# Single mutations in a minibinder against a DUF1364 protein

The target was a DUF1364 domain-containing protein from Comamonas serinivorans, possibly a single domain of the full protein.

Target sequence: MGVMFTQLLKEEAHRNRALLDMARERPCLMRVKGVCRNGMQTTVAAHSNQAKHGKGAMRKANDEWSVWACYPCHVWLDQGMASREAKRKAFDEAHARQVRAWEKVAADPSEKAQSREAARWALGQLARPH

The starting design was a helical minibinder of 93 residues.

Starting sequence: QVSDEDAQKAVNLLLMALYDEDETLRENPELNTPEFKAFLEAFRELYQEWRRANGGALGRESGAEFKKAAVEFVKANPEVFEKYRPPFEKALQ

Predicted structure:
Amino acid sequence: MGVMFTQLLKEEAHRNRALLDMARERPCLMRVKGVCRNGMQTTVAAHSNQAKHGKGAMRKANDEWSVWACYPCHVWLDQGMASREAKRKAFDEAHARQVRAWEKVAADPSEKAQSREAARWALGQLARPH
Amino acid sequence: QVSDEDAQKAVNLLLMALYDEDETLRENPELNTPEFKAFLEAFRELYQEWRRANGGALGRESGAEFKKAAVEFVKANPEVFEKYRPPFEKALQ
Repeated sequence: MGVMFTQLLKEEAHRNRALLDMARERPCLMRVKGVCRNGMQTTVAAHSNQAKHGKGAMRKANDEWSVWACYPCHVWLDQGMASREAKRKAFDEAHARQVRAWEKVAADPSEKAQSREAARWALGQLARPH
Repeated sequence: QVSDEDAQKAVNLLLMALYDEDETLRENPELNTPEFKAFLEAFRELYQEWRRANGGALGRESGAEFKKAAVEFVKANPEVFEKYRPPFEKALQ
């Protein structure tokens, strides 16, 4: 009982629906060469596949470890033929772009409040020592 | 004079630059000019106006309409497009 409750609280601390919804109609920040179509229409929040970001067999990585990715880039990340090392490198570079994008969202008055709050949440998660 | 296809390439680079101007300028040093920066700021204002007019977020329909407006913004500035054609054509590589 206590272990299950504690696990639920930890899981909720790493999930933010507004952060994922924010990806709608954004440019692709994954930008895989030869793959990216940079189409705003298909952009979703693509999660990291790295265990250090919270990925497990039955668990997606933490939401702050996601990147705005068009459909082809998302498919490449999850199912593409590239090596694990190439995918990790590409994701880490894209996530650096994503962090800078969240900083811009948090500071942009043309953004709705829920998006600004979600961006601040993601930046806060990444600033925690771990 | 600027085709829809060419204007779309420029729109792709401008959209990336909205969220990461510094990396865009590092990868494309020829864009590090007051003229291009002013062009990017005008594009940013267009993007922000569209988002604000739509409740602070673009949806499927308003996103599609914004992309049409973005293409027309580029086509209205053919001299800027031609001056910076190489980095615009390189976008998505």

The site on the target comprised loop residues between R24 and N38, the nearby M40, the strand residue W68, a helical face beginning at R97, and a loop running from D108 to K112. The binder initially set L15 and Y19 against target P27, and D20 and E23 against the arginines of the target helix, while its third helix and the following loop lay along target D108 to K112.

All structures and binding outcomes described here were computed, and none was measured. Each mutant was made from the best design so far, termed the incumbent, and compared with it.

## R51E

The predicted interaction between the target and the R51E mutant suffered greatly. R51, in the binder's third helix, had formed a salt bridge with target E111, despite lying near the positive target R26. The mutant could not be placed reliably, so its contacts were unknown, but reversing the charge probably turned attraction to E111 into repulsion.

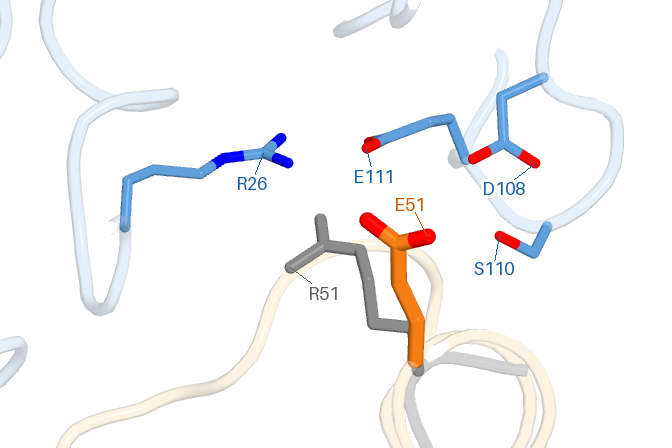
R51E, laid onto the earlier design's pose beside target R26, D108, S110 and E111, with the old side chain gray, the new one orange and target residues blue. Only one of the repeated predictions is pictured each time, with dashes for its possible hydrogen bonds; some don't hold up in repeat predictions, and the text doesn't count them.

## R60K

R60K left predicted affinity level with the incumbent's. In the fourth helix, arginine had only grazed target E25 and Q41, and lysine grazed E25. The mutation kept the charge at a peripheral position and was not retained.

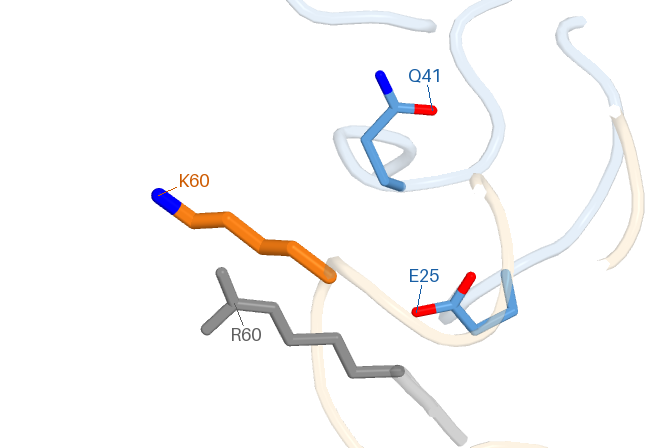
R60K with target E25 and Q41.

## L13V

Set against the incumbent, L13V was predicted to bind about equally. Neither side chain at this first-helix position made lasting contact with the target. Binder D20 gained a salt bridge to target R97, but no net benefit followed, and leucine stayed.

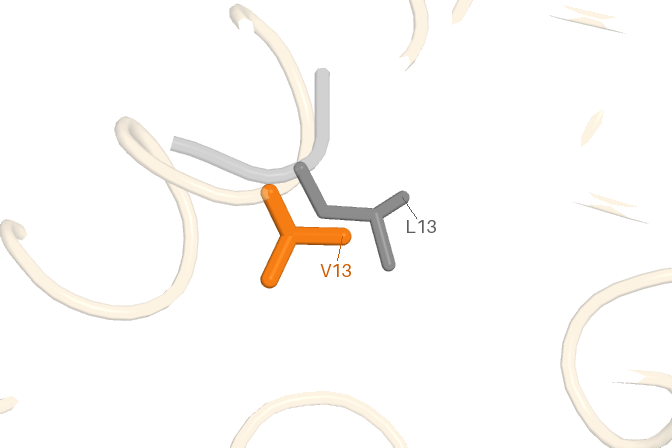
L13V, with no target residue near enough to be drawn.

## L58I

L58I produced equivalent modelled binding and was not adopted. Both isomers rested against target E25 from the loop after the binder's third helix, suggesting that either aliphatic shape sufficed. Binder W50 also came to touch E25, without evident effect.

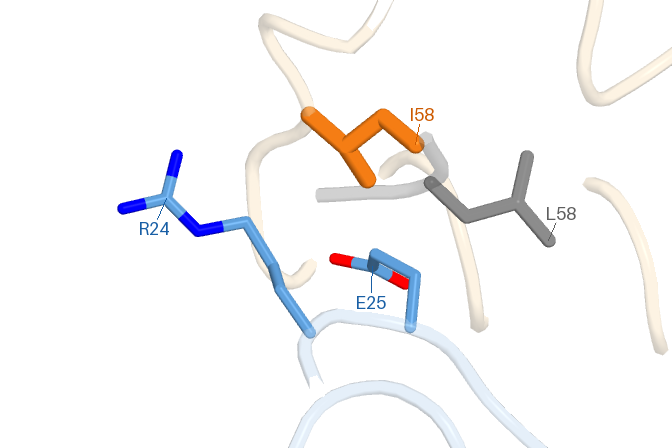
L58I with target R24 and E25, the old binder laid onto the new pose.

## Q48L

The modelled interaction with the target weakened under Q48L. Glutamine, in the third helix, had hydrogen-bonded to target D108 and lain against S110, whereas leucine only brushed them. The loss probably arose because a hydrocarbon side chain cannot donate a hydrogen bond to a carboxylate.

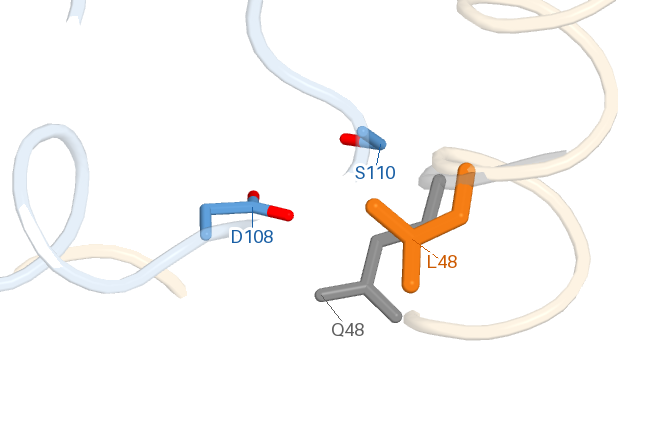
Q48L with target D108 and S110.

## N77H

N77H brought a gain in predicted affinity and became the incumbent. Neither asparagine nor histidine at this loop position engaged the target consistently, so the contacts did not explain the improvement.

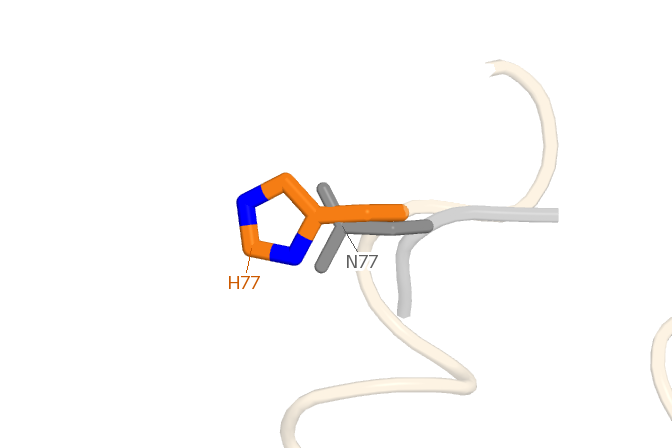
N77H, with no target residue within drawing range.

## Q48E

Compared with the new incumbent, Q48E was predicted to bind far more weakly. Glutamate still lay against target S110, but replaced the hydrogen bond to D108 with a close approach of negative charges. A new hydrogen bond between binder N12 and target N38, involving the backbone, did not compensate. As with leucine, the missing donor was a likely cause, here compounded by repulsion.

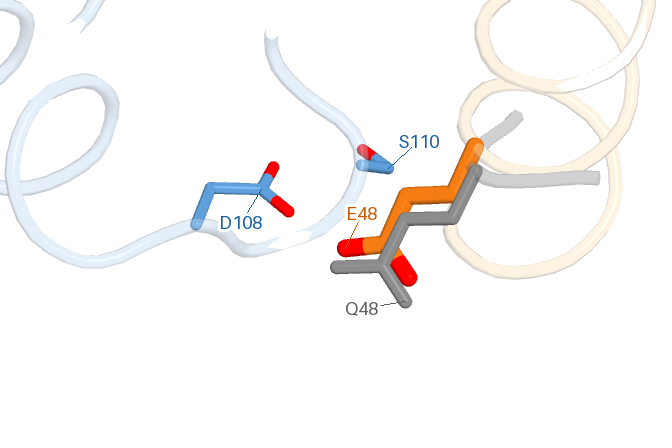
Q48E with target D108 and S110.

## K67L

K67L produced looser predicted binding. This fourth-helix lysine had touched target M40 in the starting design but no longer did so consistently in the incumbent. Leucine settled against M40, and binder Y19, Y47 and W50 also gained contacts. However, binder R51 lost its salt bridge to target E111, and Q48 its contact with S110. The added packing may have shifted the binder at the expense of more valuable interactions.

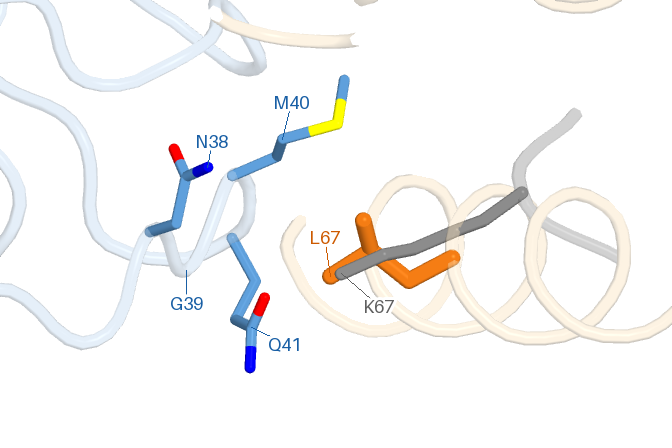
K67L with target N38, G39, M40 and Q41.

## R51N

The computed interaction deteriorated sharply with R51N. The short, neutral asparagine lost the salt bridge and only skimmed target S110 and E111. Binder A57 also left target K112, while binder R44 approached the similarly charged target K104. Together with R51E, this suggested that position 51 needed a long, positive side chain, and that merely avoiding an acid was insufficient.

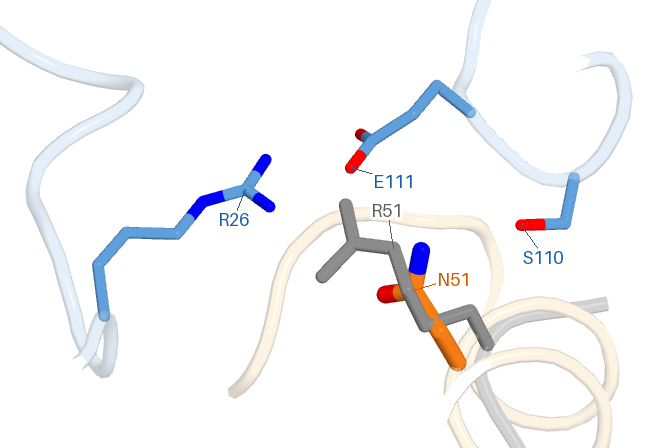
R51N with target R26, S110 and E111.

## Y47Q

Y47Q raised predicted affinity and was carried forward with N77H. The third-helix tyrosine had made only marginal contact with target R26, and glutamine made none that persisted. Binder R51, however, gained a salt bridge to target D108 and a hydrogen bond and close contact with S110. Removing the ring may have let this arginine sit more fully against the acidic loop.

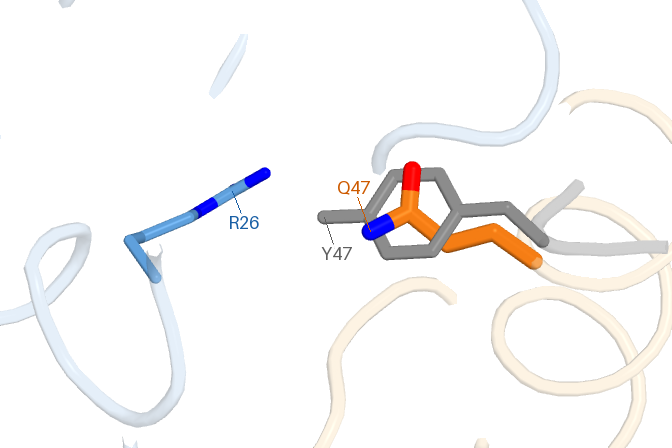
Y47Q with target R26.

## A57S

Relative to that incumbent, A57S was expected to bind more weakly. Both alanine and serine lay against target K112 from the binder's loop, so the contacts offered no clear explanation. A hydroxyl may have suited the lysine's hydrocarbon stem less well than a plain methyl group.

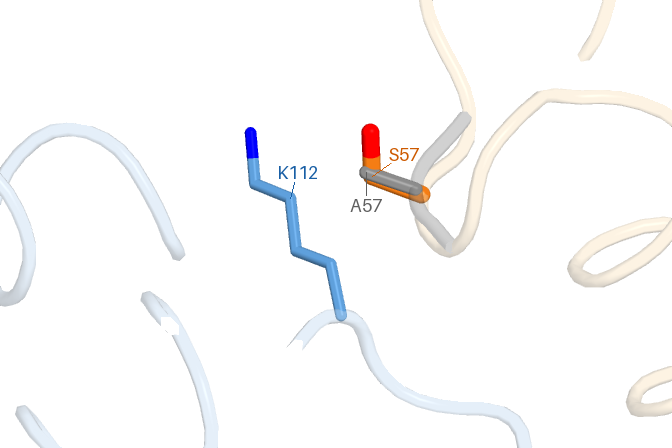
A57S with target K112.

## M16N

M16N produced much looser predicted binding. Methionine, in the first helix, had nestled against target L29 and R31, whereas the mutant yielded no dependable binding geometry. Asparagine was probably too short and polar to cover the leucine and the arginine's aliphatic stem.

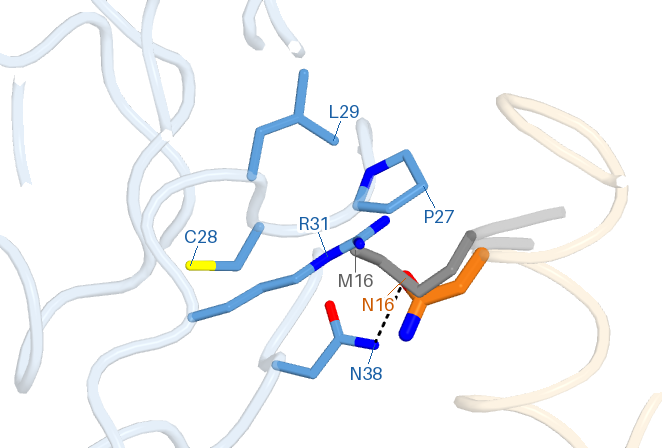
M16N with target P27, C28, L29, R31 and N38.

## G55Q

The predicted interaction was essentially unaffected by G55Q. Glycine and glutamine alike made only glancing contact with target K112, so this loop position appeared to have room for a side chain but little use for it. Binder R44 again neared target K104, without apparent net cost. Glycine was kept.

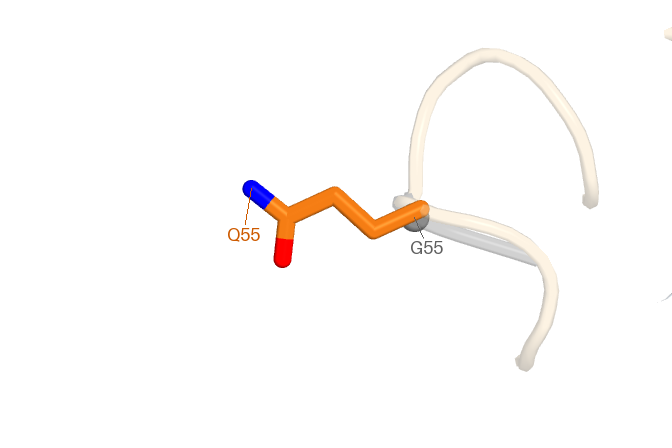
G55Q, with no target residue close enough to appear.

## L58Y

L58Y caused a large loss of predicted affinity. In this incumbent, leucine lightly touched target R24 and E25, whereas tyrosine lay against target R26. Binder R44 also approached target K104, although the same approach had been tolerated in G55Q. Since isoleucine had been accepted here, the bulkier ring probably fitted this edge of the site poorly.

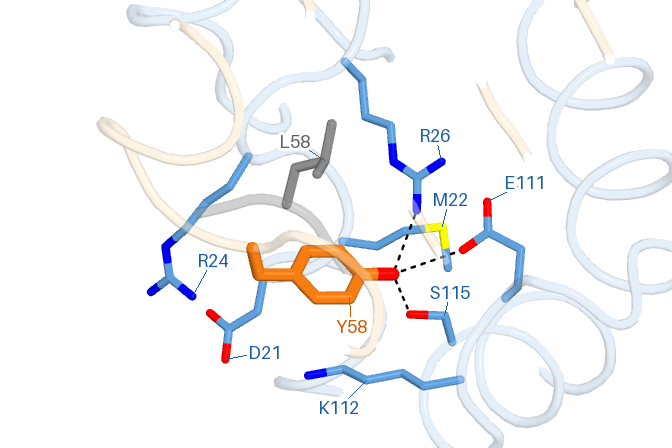
L58Y with target D21, M22, R24, R26, E111, K112 and S115.

## L92M

Against the incumbent, L92M was computed to bind about the same and was set aside. Leucine, near the binder's C-terminus, had just reached target C36 and N38, while methionine held no stable contact. So light a touch apparently contributed little.

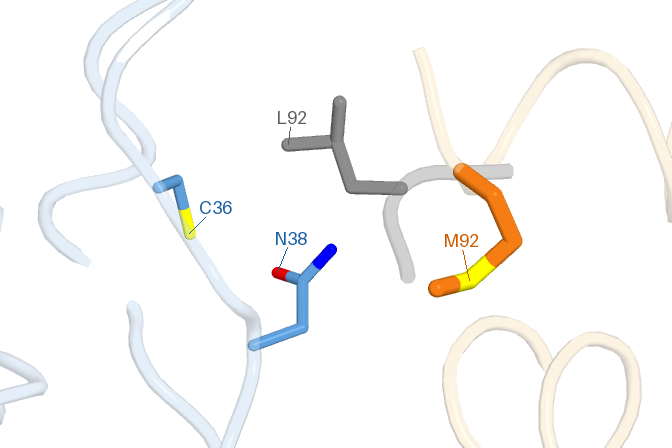
L92M with target C36 and N38.

## A57D

A57D produced weaker modelled binding, although aspartate remained against target K112 and formed salt bridges with both it and target R24. Exposed ion pairs often barely repay the cost of displacing water. With serine also disfavored, the position seemed to prefer a small nonpolar residue, though the contacts alone did not show why.

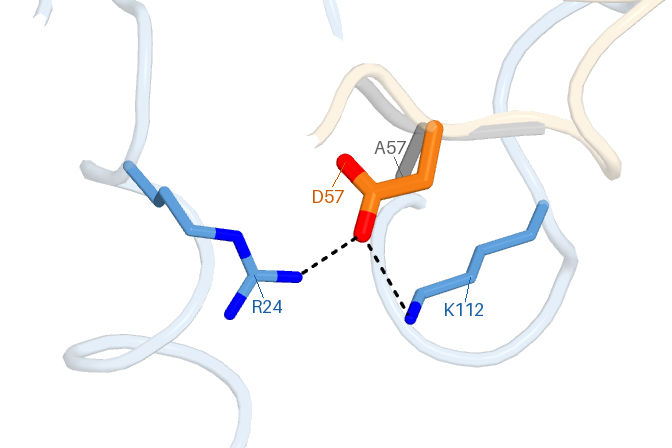
A57D with target R24 and K112.

## M16W

The predicted interaction benefited from M16W, which joined N77H and Y47Q in the incumbent. Tryptophan gave up methionine's contact with target L29 but kept R31, extended to N38 and hydrogen-bonded to the backbone of C28. Binder N12 also gained a hydrogen bond to target N38. The indole probably succeeded by combining an NH donor with the broad nonpolar surface that asparagine lacked.

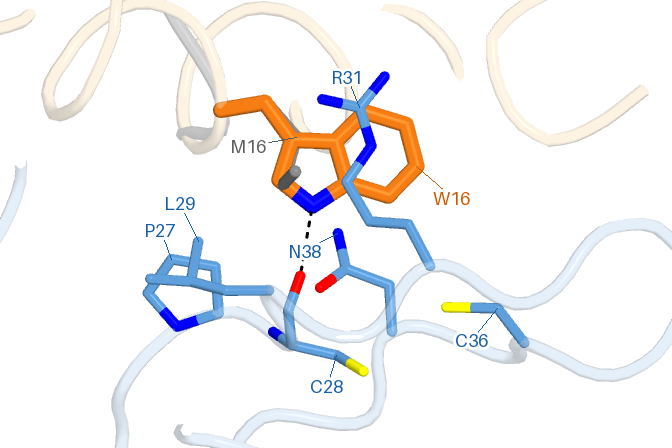
M16W with target P27, C28, L29, R31, C36 and N38.

## E27D

E27D gave parity in predicted affinity and was not kept. Glutamate, in the second helix, had formed a salt bridge with target R31, which the shorter aspartate did not sustain. That pair therefore appeared dispensable, perhaps because binder E23 also paired with R31 in the incumbent.

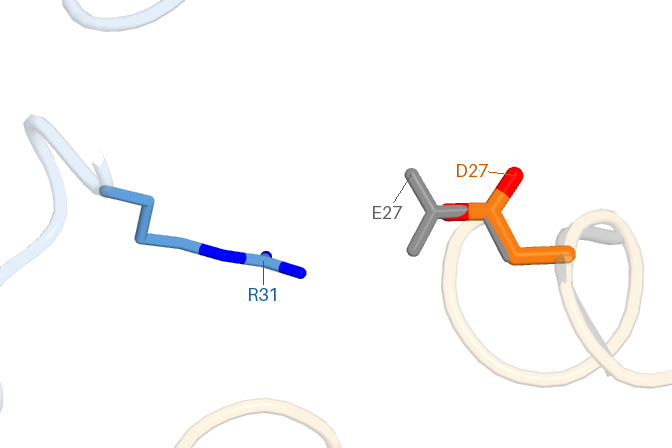
E27D with target R31.

## The resulting design

The best design combined M16W, Y47Q and N77H. Its interface was modelled with confidence, and it was predicted to bind far better than the starting design.

Final sequence: QVSDEDAQKAVNLLLWALYDEDETLRENPELNTPEFKAFLEAFRELQQEWRRANGGALGRESGAEFKKAAVEFVKAHPEVFEKYRPPFEKALQ

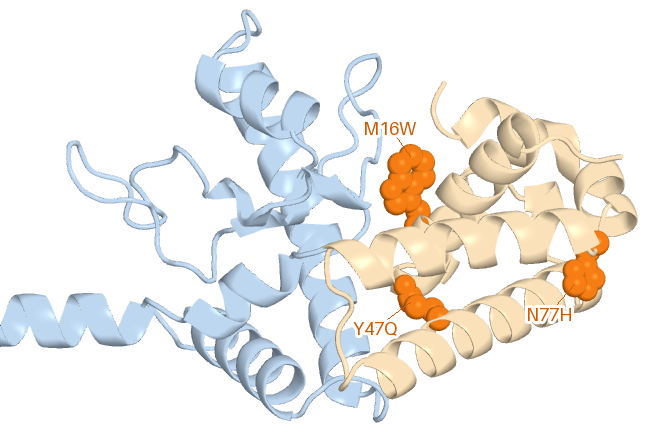
The whole final complex, with the target pale blue, the binder pale orange and side chains that differ from the start shown as orange spheres.

## What the target wanted from a binder

The predictions favored close engagement of two target loops. Against target D108 to E111, they called for arginine at binder position 51, pairing with both acids, and a neutral hydrogen-bond donor such as glutamine at 48. Against target C28, R31 and N38, they favored a large, mostly nonpolar side chain at 16, with tryptophan the best tested.

Around these anchors, the models preferred glutamine to tyrosine at binder position 47, alanine at 57, a medium aliphatic residue at 58 and, for unexplained reasons, histidine at 77. Binder L15, Y19 and F66 covered the nonpolar surface of target P27, M40, W68 and A101, while binder D20 and E23 paired with target arginines, although none of these binder residues was mutated. The substitutions tried at 13, 27, 55, 60 and 92 made little difference.

The predictions argued against acidic residues at 48 or 51, leucine at 48 or 67, a short polar residue at 16, 51 or 57, and tyrosine at 58. New contacts were no guarantee of improvement, and the favored designs kept binder Q48 and R51 seated against the target's acidic loop.